A nanobody against a putative zinc ribbon protein from Eubacteriales

The nanobody covers a largely hydrophobic surface, formed by two helices and the short strands near the target's N-terminus, with charged side chains around its rim. The target is a putative zinc ribbon domain-containing protein, possibly shown as a single domain. All structures and binding outcomes here come from a structure prediction model, and none has been measured in an assay.

Target sequence: MKICIACGMPMKKKEDYAMEDESKDYCIYCARPDGSMQSYEEKLMGMTEFIIRTQGLDKEAAENAAKGMMEKLPAWK

Starting nanobody: QVQLQESGGGSVQAGGSLTLSCAASGYTDDIYAMGWFRQAPGKENEGVAAIFGVVGVTTYADSVKGRFTISRDNAKDTVYLRMNSLKPEDTAIYYCASTTKFDTENGKYEYWGQGTQVTVSS

A model of the two together, with the target as the first chain:
Amino acid sequence: MKICIACGMPMKKKEDYAMEDESKDYCIYCARPDGSMQSYEEKLMGMTEFIIRTQGLDKEAAENAAKGMMEKLPAWK
Amino acid sequence: QVQLQESGGGSVQAGGSLTLSCAASGYTDDIYAMGWFRQAPGKENEGVAAIFGVVGVTTYADSVKGRFTISRDNAKDTVYLRMNSLKPEDTAIYYCASTTKFDTENGKYEYWGQGTQVTVSS
């Protein structure tokens, strides 16, 4: 089981990988439709929205949490 | 596949403290995030605190910041909510929840516990 370099999600099945390609090191949720990895700004916006939607935090708090997660991940160091 | 069991609820006077526990079992090695939610009578479910990823970044609702602390014991697949300086408005059923996917468009917490009652008397 590999860990997505962009968001930290475990990738257990082929369908979790970008383009269902197990040689990729990022997951389907961090890929664009063409299979390329999202930019920092795209992923930050998405992570921030996820935290707002699921936890109900204000935008500033959610964005700070998302940045804290991303600075520890391989794709954004 | 993942089962969550809360414990530690009960009745306490305002200003008191309680610690809730949430034990995860089943296929827990792919859990990405765990969080605490609460629902007071006649109110909608609200997020209280969460802990994300292997890094363990924590988030808190404004109403509980400085009073509640979420922590995690990965060796036991257990998440805790330490609640200090409790107020009557903290009275609610508290739920533990978890997710394995960080699907930013459609993701949600996938697994939910049964809830544990916390009652704070004035």

Numbering runs sequentially along each chain, without an antibody scheme. Each step changes the parent, the best design up to that point.

1. D30N/V55D. In CDR1, Asp30 touches the target's Met1 and Pro10 and forms a salt bridge with its Lys12, while Val55 in CDR2 rests against target Lys72. Computed binding holds level, and the parent stays. Asn30 keeps only a contact with Lys12, and Asp55 meets Lys72 without forming a salt bridge. Neither rim position seems very demanding, though the two effects could cancel.

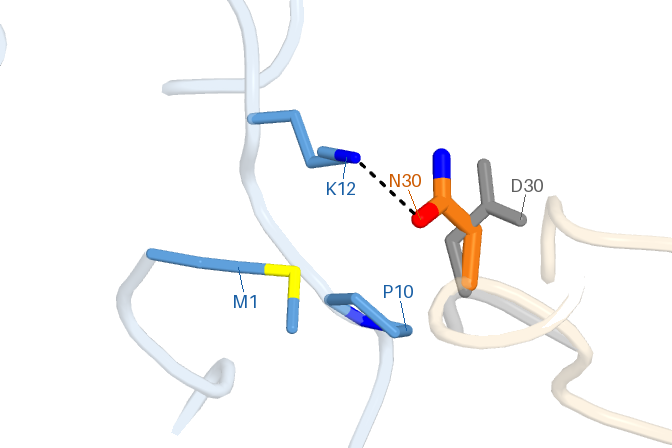
D30N beside target Met1, Pro10 and Lys12, with the old side chain gray, the new one orange and the target's residues blue. Dashes in these pictures mark polar contacts in a single prediction; the description keeps to bonds found in a majority of the models.

2. G107S. Gly107 in CDR3 makes a backbone hydrogen bond to target Arg53. The modelled interaction is about as strong as before, so the change is dropped. Ser107 lies against target Phe50 and Arg53, but the backbone bonds to Arg53 from this position and from binder Thr104 disappear. The added packing may just offset them.

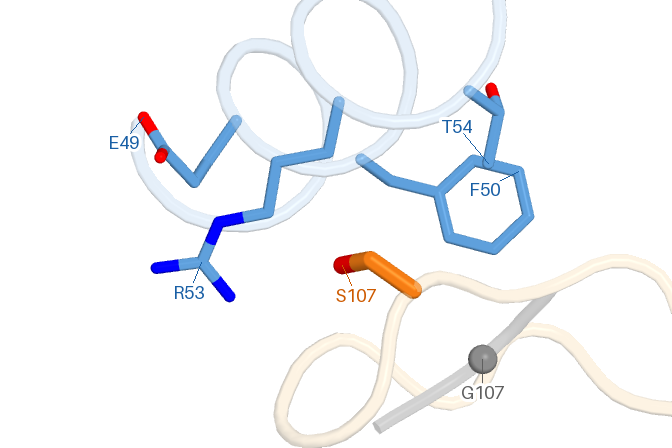
G107S with target Glu49, Phe50, Arg53 and Thr54.

3. V55L/N106L. Val55 contacts target Lys72, and Asn106 in CDR3 only grazes target Arg53. Computed binding goes down, and the pair is discarded. The model cannot place this variant reliably on the target, so there are no contacts to explain the loss or assign it to either leucine.

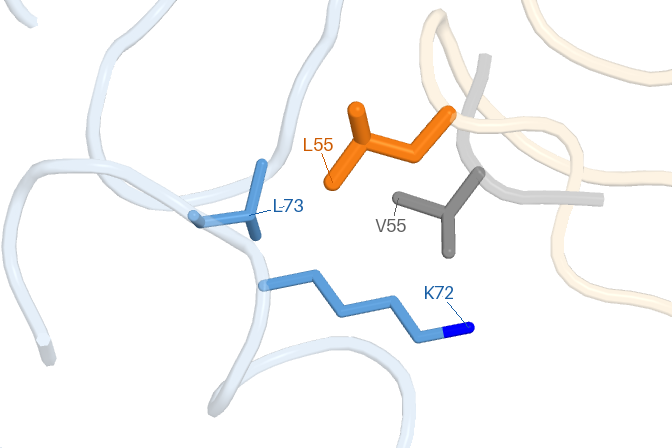
V55L with target Lys72 and Leu73.

4. T99I. Thr99, near the start of CDR3, has no consistent contact with the target. The modelled interaction gets stronger, and this design becomes the parent. Ile99 reaches target Phe50, as does binder Thr104, while Asp30 leaves target Pro10. Exchanging a hydroxyl for a larger hydrocarbon group probably helps bury the aromatic ring.

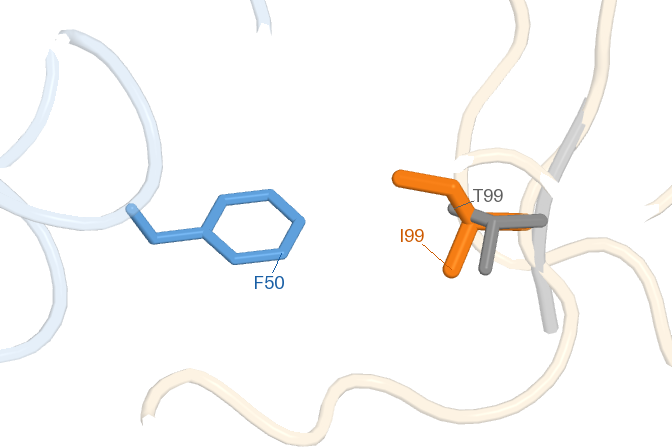
T99I with target Phe50.

5. D103Y. Asp103 in CDR3 sits against target Tyr29. Computed binding goes down, so the aspartate stays. Tyr103 still touches Tyr29, but its neighbour Thr104 loses target Gly46, Met47 and Phe50. The bulky ring may shift the loop off the helix, a cost that new CDR1 contacts with target Met1, Lys12 and Phe50 apparently do not repay.

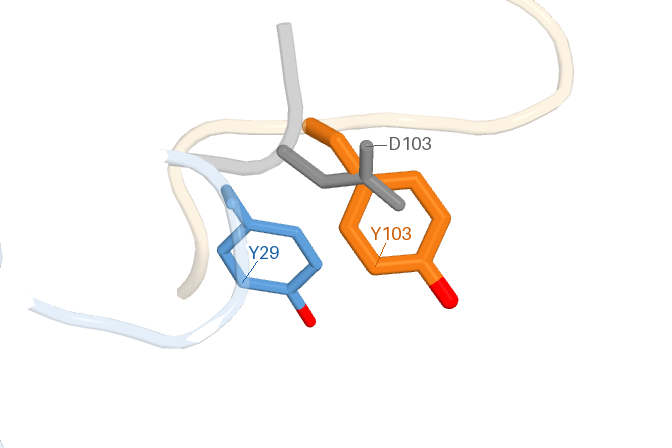
D103Y with target Tyr29.

6. D30Q. The parent's Asp30 pairs its charge with target Lys12. Computed binding is essentially unchanged, and the parent is retained. Gln30 lies against Lys12 without the salt bridge, and binder Asp29 now touches that lysine too. As in step 1, the charge pair looks dispensable, perhaps because water competes for such exposed groups.

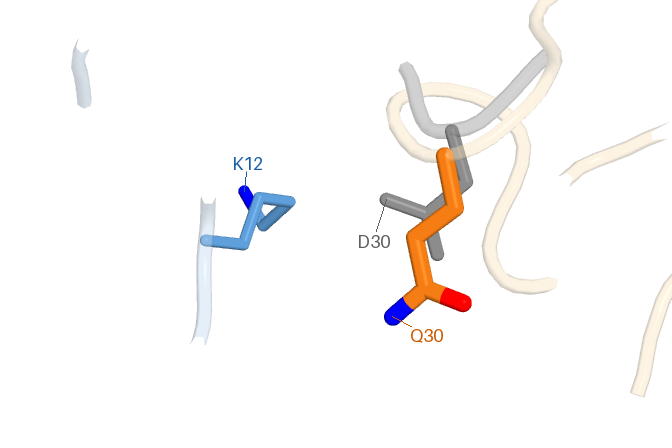
D30Q with target Lys12.

7. F102I. Phe102 in CDR3 nestles among the target's Cys7, Met47 and Phe50. The modelled interaction stays about the same, and phenylalanine is kept. Ile102 reaches the same residues, while binder Tyr32 gains target Met69 and binder Phe52 and Tyr109 gain target Gln55. This pocket appears to accept an aliphatic side chain as readily as an aromatic one.

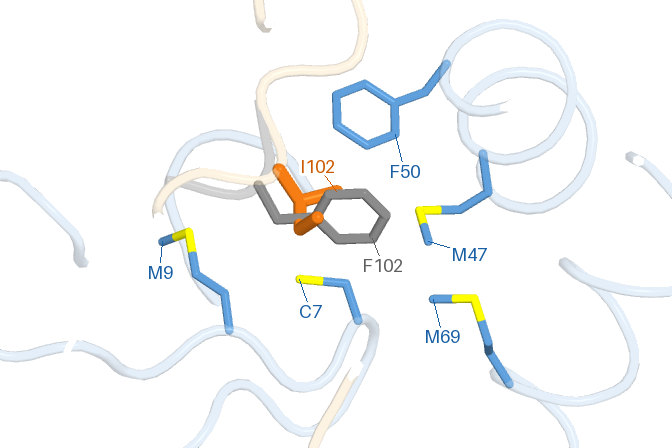
F102I with target Cys7, Met9, Met47, Phe50 and Met69.

8. T104V/G107A. Thr104 touches target Gly46, Met47 and Phe50, and both it and Gly107 make backbone hydrogen bonds to target Arg53. Computed binding goes up, and both changes pass into the new parent. Val104 keeps its backbone bond and lies against Gly46 and Glu49, while Ala107 trades its bond for packing with Phe50 and Arg53. Binder Tyr32 and Phe52 also close in on Phe50. Small nonpolar groups plausibly fit this helix face well, but the gain cannot be divided between them.

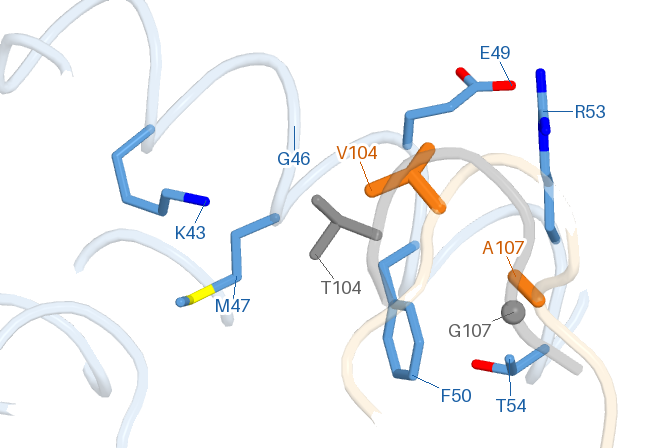
T104V/G107A with target residues including Gly46, Glu49, Phe50 and Arg53.

9. V104H. Val104 contacts target Gly46 and Glu49, with its backbone bonded to target Arg53. With histidine the modelled interaction gets weaker, and valine remains. His104 preserves the bond and the Gly46 contact but exchanges Glu49 for Phe50. That small difference explains little, though a larger, polar ring may sit less comfortably against the helix.

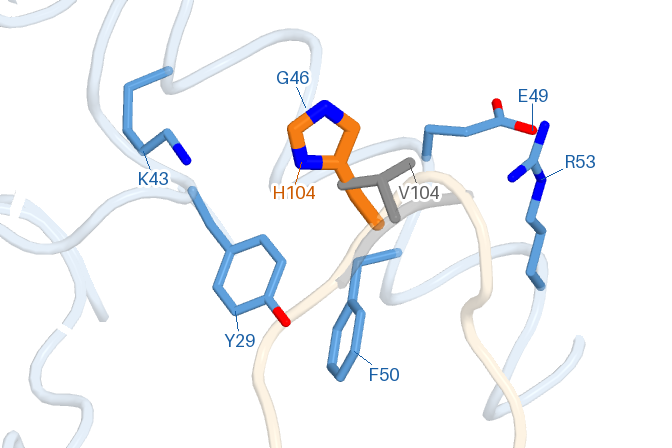
V104H with target residues including Gly46, Glu49, Phe50 and Arg53.

10. A50S/Y109R. Ala50 in CDR2 touches target Gln55, and Tyr109 in CDR3 covers target Thr54 and Gln55 while hydrogen bonding to the latter. Computed binding goes down, and neither change is kept. Ser50 adds a hydrogen bond to Gln55 and Arg109 makes one to the Thr54 backbone, but the tyrosine's packing is gone. Losing that broad ring contact is a likely cause, although the serine may share the blame.

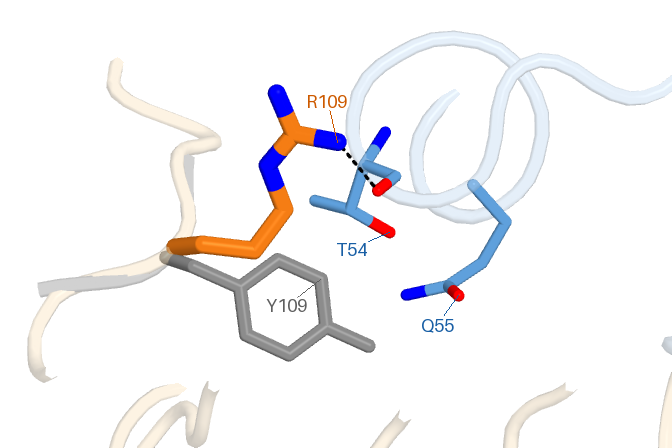
Y109R with target Thr54 and Gln55.

11. G53I. Gly53 in CDR2 makes no lasting contact with the target. The modelled interaction gets much stronger, making this the new parent. Ile53 has no steady contact either. Elsewhere, binder Lys101 gains target Met9 and binder Phe102 gains target Gly46, while Phe52 leaves target Gln55. These shifts hardly account for so large a gain. Replacing a flexible glycine with a branched residue may steady CDR2 or support the neighbouring loops.

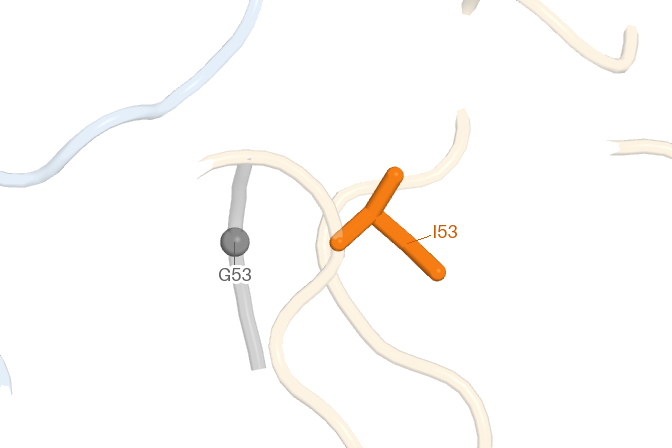
G53I, with no target residue close enough to be drawn.

12. F102N. In this parent, Phe102 is surrounded by target Cys7, Met9, Tyr29, Lys43, Gly46, Met47 and Phe50. Computed binding goes down, so the change is set aside. Asn102 holds none of these contacts steadily, and binder Tyr32 loses target Cys7 and Pro10, although Ile99 and Lys101 find new partners. Since isoleucine was tolerated in step 7, the pocket probably needs hydrophobic bulk that a small amide cannot supply.

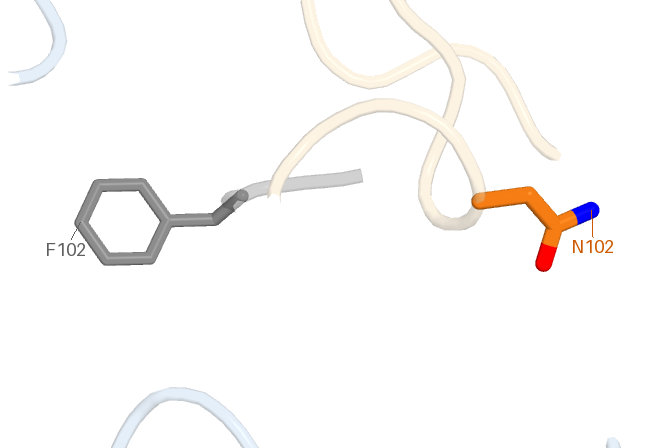
F102N, with the old binder laid onto the new pose and no target residue close enough to be drawn.

13. V104E/A107G. Val104 lies against target Gly46 and Glu49, and Ala107 against target Phe50 and Arg53. The modelled interaction gets weaker, and the parent stands. Glu104 forms a salt bridge with target Lys43, and Gly107 recovers its backbone bond to Arg53. However, the alanine's packing vanishes, binder Phe52 loses Phe50, and binder Tyr32 and Lys101 lose target Pro10 and Tyr29 respectively. The new polar links seem worth less than the lost packing, though either change could be responsible.

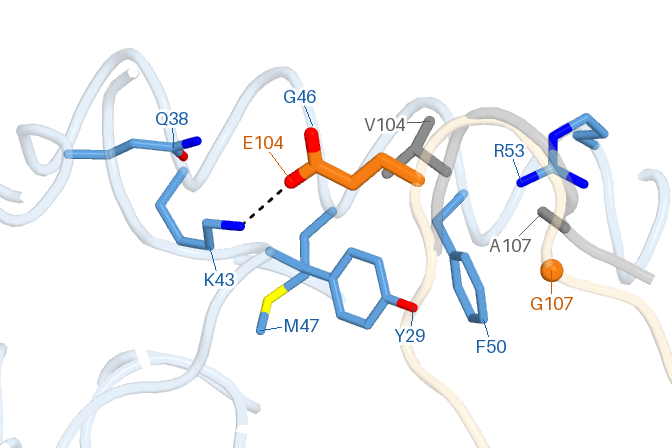
V104E/A107G with target residues including Lys43, Gly46, Phe50 and Arg53.

14. F52E/V54Y. In CDR2, Phe52 touches target Phe50, Ile51 and Met69, and Val54 touches target Ile3. Computed binding goes down, and both are left as they were. Glu52 retains only Met69, whereas Tyr54 extends its reach to target Gly8 and Leu73. Binder Tyr32 and Phe102 also lose contacts. Putting a carboxylate on a hydrophobic patch is the likelier problem, but the tyrosine is not tested alone.

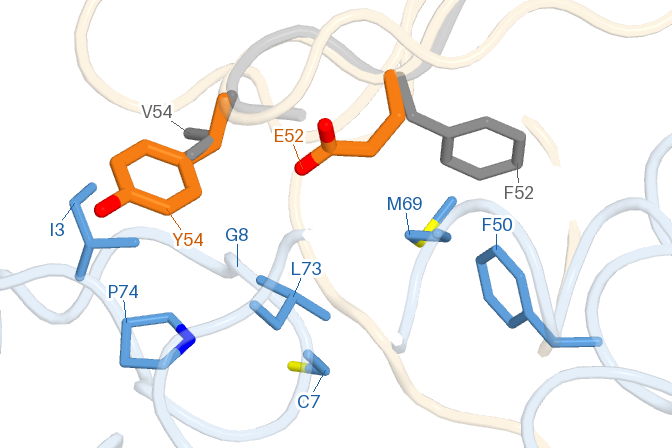
F52E/V54Y with target residues including Ile3, Gly8, Phe50, Met69 and Leu73.

15. V104Y. The parent's Val104 rests on target Gly46 and Glu49 and bonds through its backbone to target Arg53. The modelled interaction gets weaker, so valine is kept. Tyr104 makes the backbone bond but none of the packing, and binder Tyr32 slips off target Pro10. Together with the histidine and glutamate results, this suggests a site shaped for a short, branched side chain.

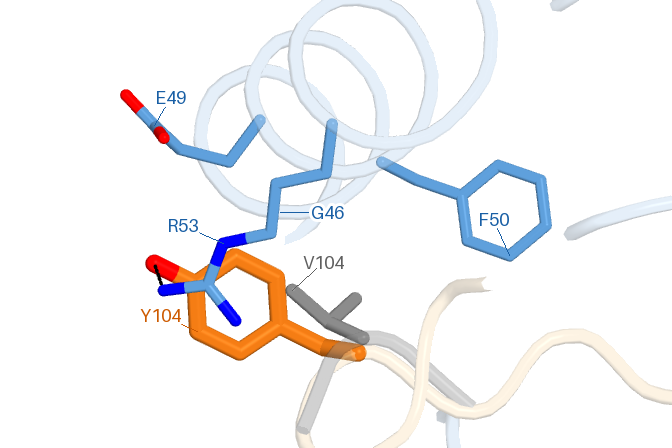
V104Y with target Gly46, Glu49, Phe50 and Arg53.

16. K101L. Lys101 in CDR3 runs along target Met9 and Tyr29 and forms a salt bridge with target Asp16. Computed binding neither rises nor falls appreciably, and the lysine stays. Leu101 keeps Met9 and Tyr29, but the Asp16 bridge is lost, as is the one from binder Asp30 to target Lys12. The hydrocarbon part of the lysine may therefore matter more than its charge.

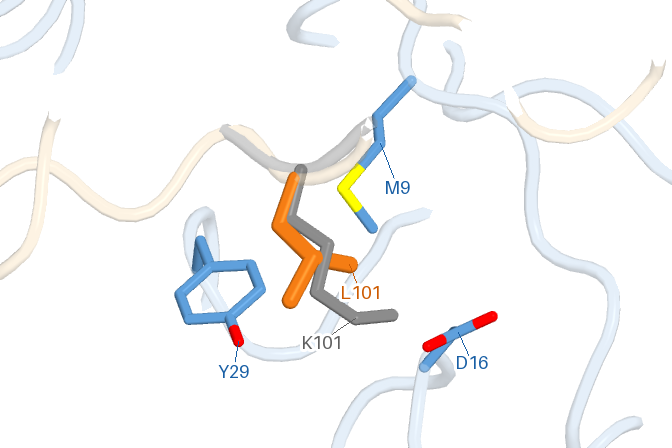
K101L with target Met9, Asp16 and Tyr29.

The best design overall comes from step 11 and carries G53I/T99I/T104V/G107A. Its modelled interaction is much stronger than that of the starting nanobody, and its interface is predicted with confidence.

Final nanobody: QVQLQESGGGSVQAGGSLTLSCAASGYTDDIYAMGWFRQAPGKENEGVAAIFIVVGVTTYADSVKGRFTISRDNAKDTVYLRMNSLKPEDTAIYYCASITKFDVENAKYEYWGQGTQVTVSS

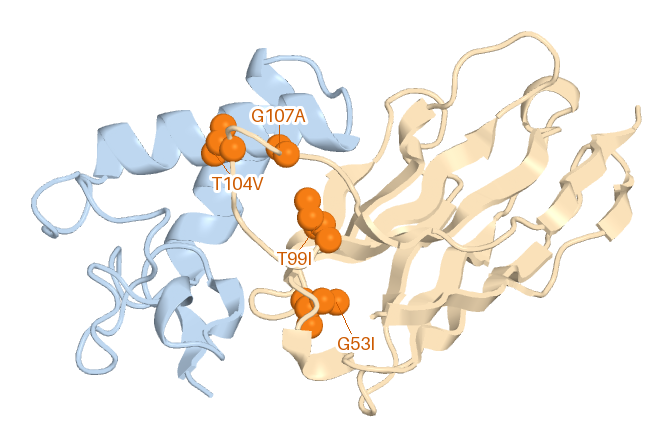
The whole final complex, with the target pale blue, the binder pale orange and the side chains that differ from the start shown as orange spheres.

The predictions favor a binder that encloses target Phe50 with nonpolar side chains, here Tyr32, Phe52, Ile99, Phe102 and Ala107. Binder position 102 needs hydrophobic bulk, either phenylalanine or isoleucine, for the pocket by target Cys7 and Met47. Position 104 does best with a compact residue such as valine over target Gly46, paired with alanine at 107. Isoleucine at binder position 53 brings the largest predicted gain, apparently indirectly. Aromatic rings at binder positions 52 and 109 look worth keeping, though that evidence comes from paired changes.

The predictions disfavor a small polar residue at binder position 102 and bulky rings at 103 or 104. Glutamate at 52 or 104 and the leucine pair at 55 and 106 also appear only in designs with lower computed binding. The rim salt bridges to target Lys12 and Asp16 seem optional, and in these models new polar bonds do not make up for lost packing at the centre of the interface.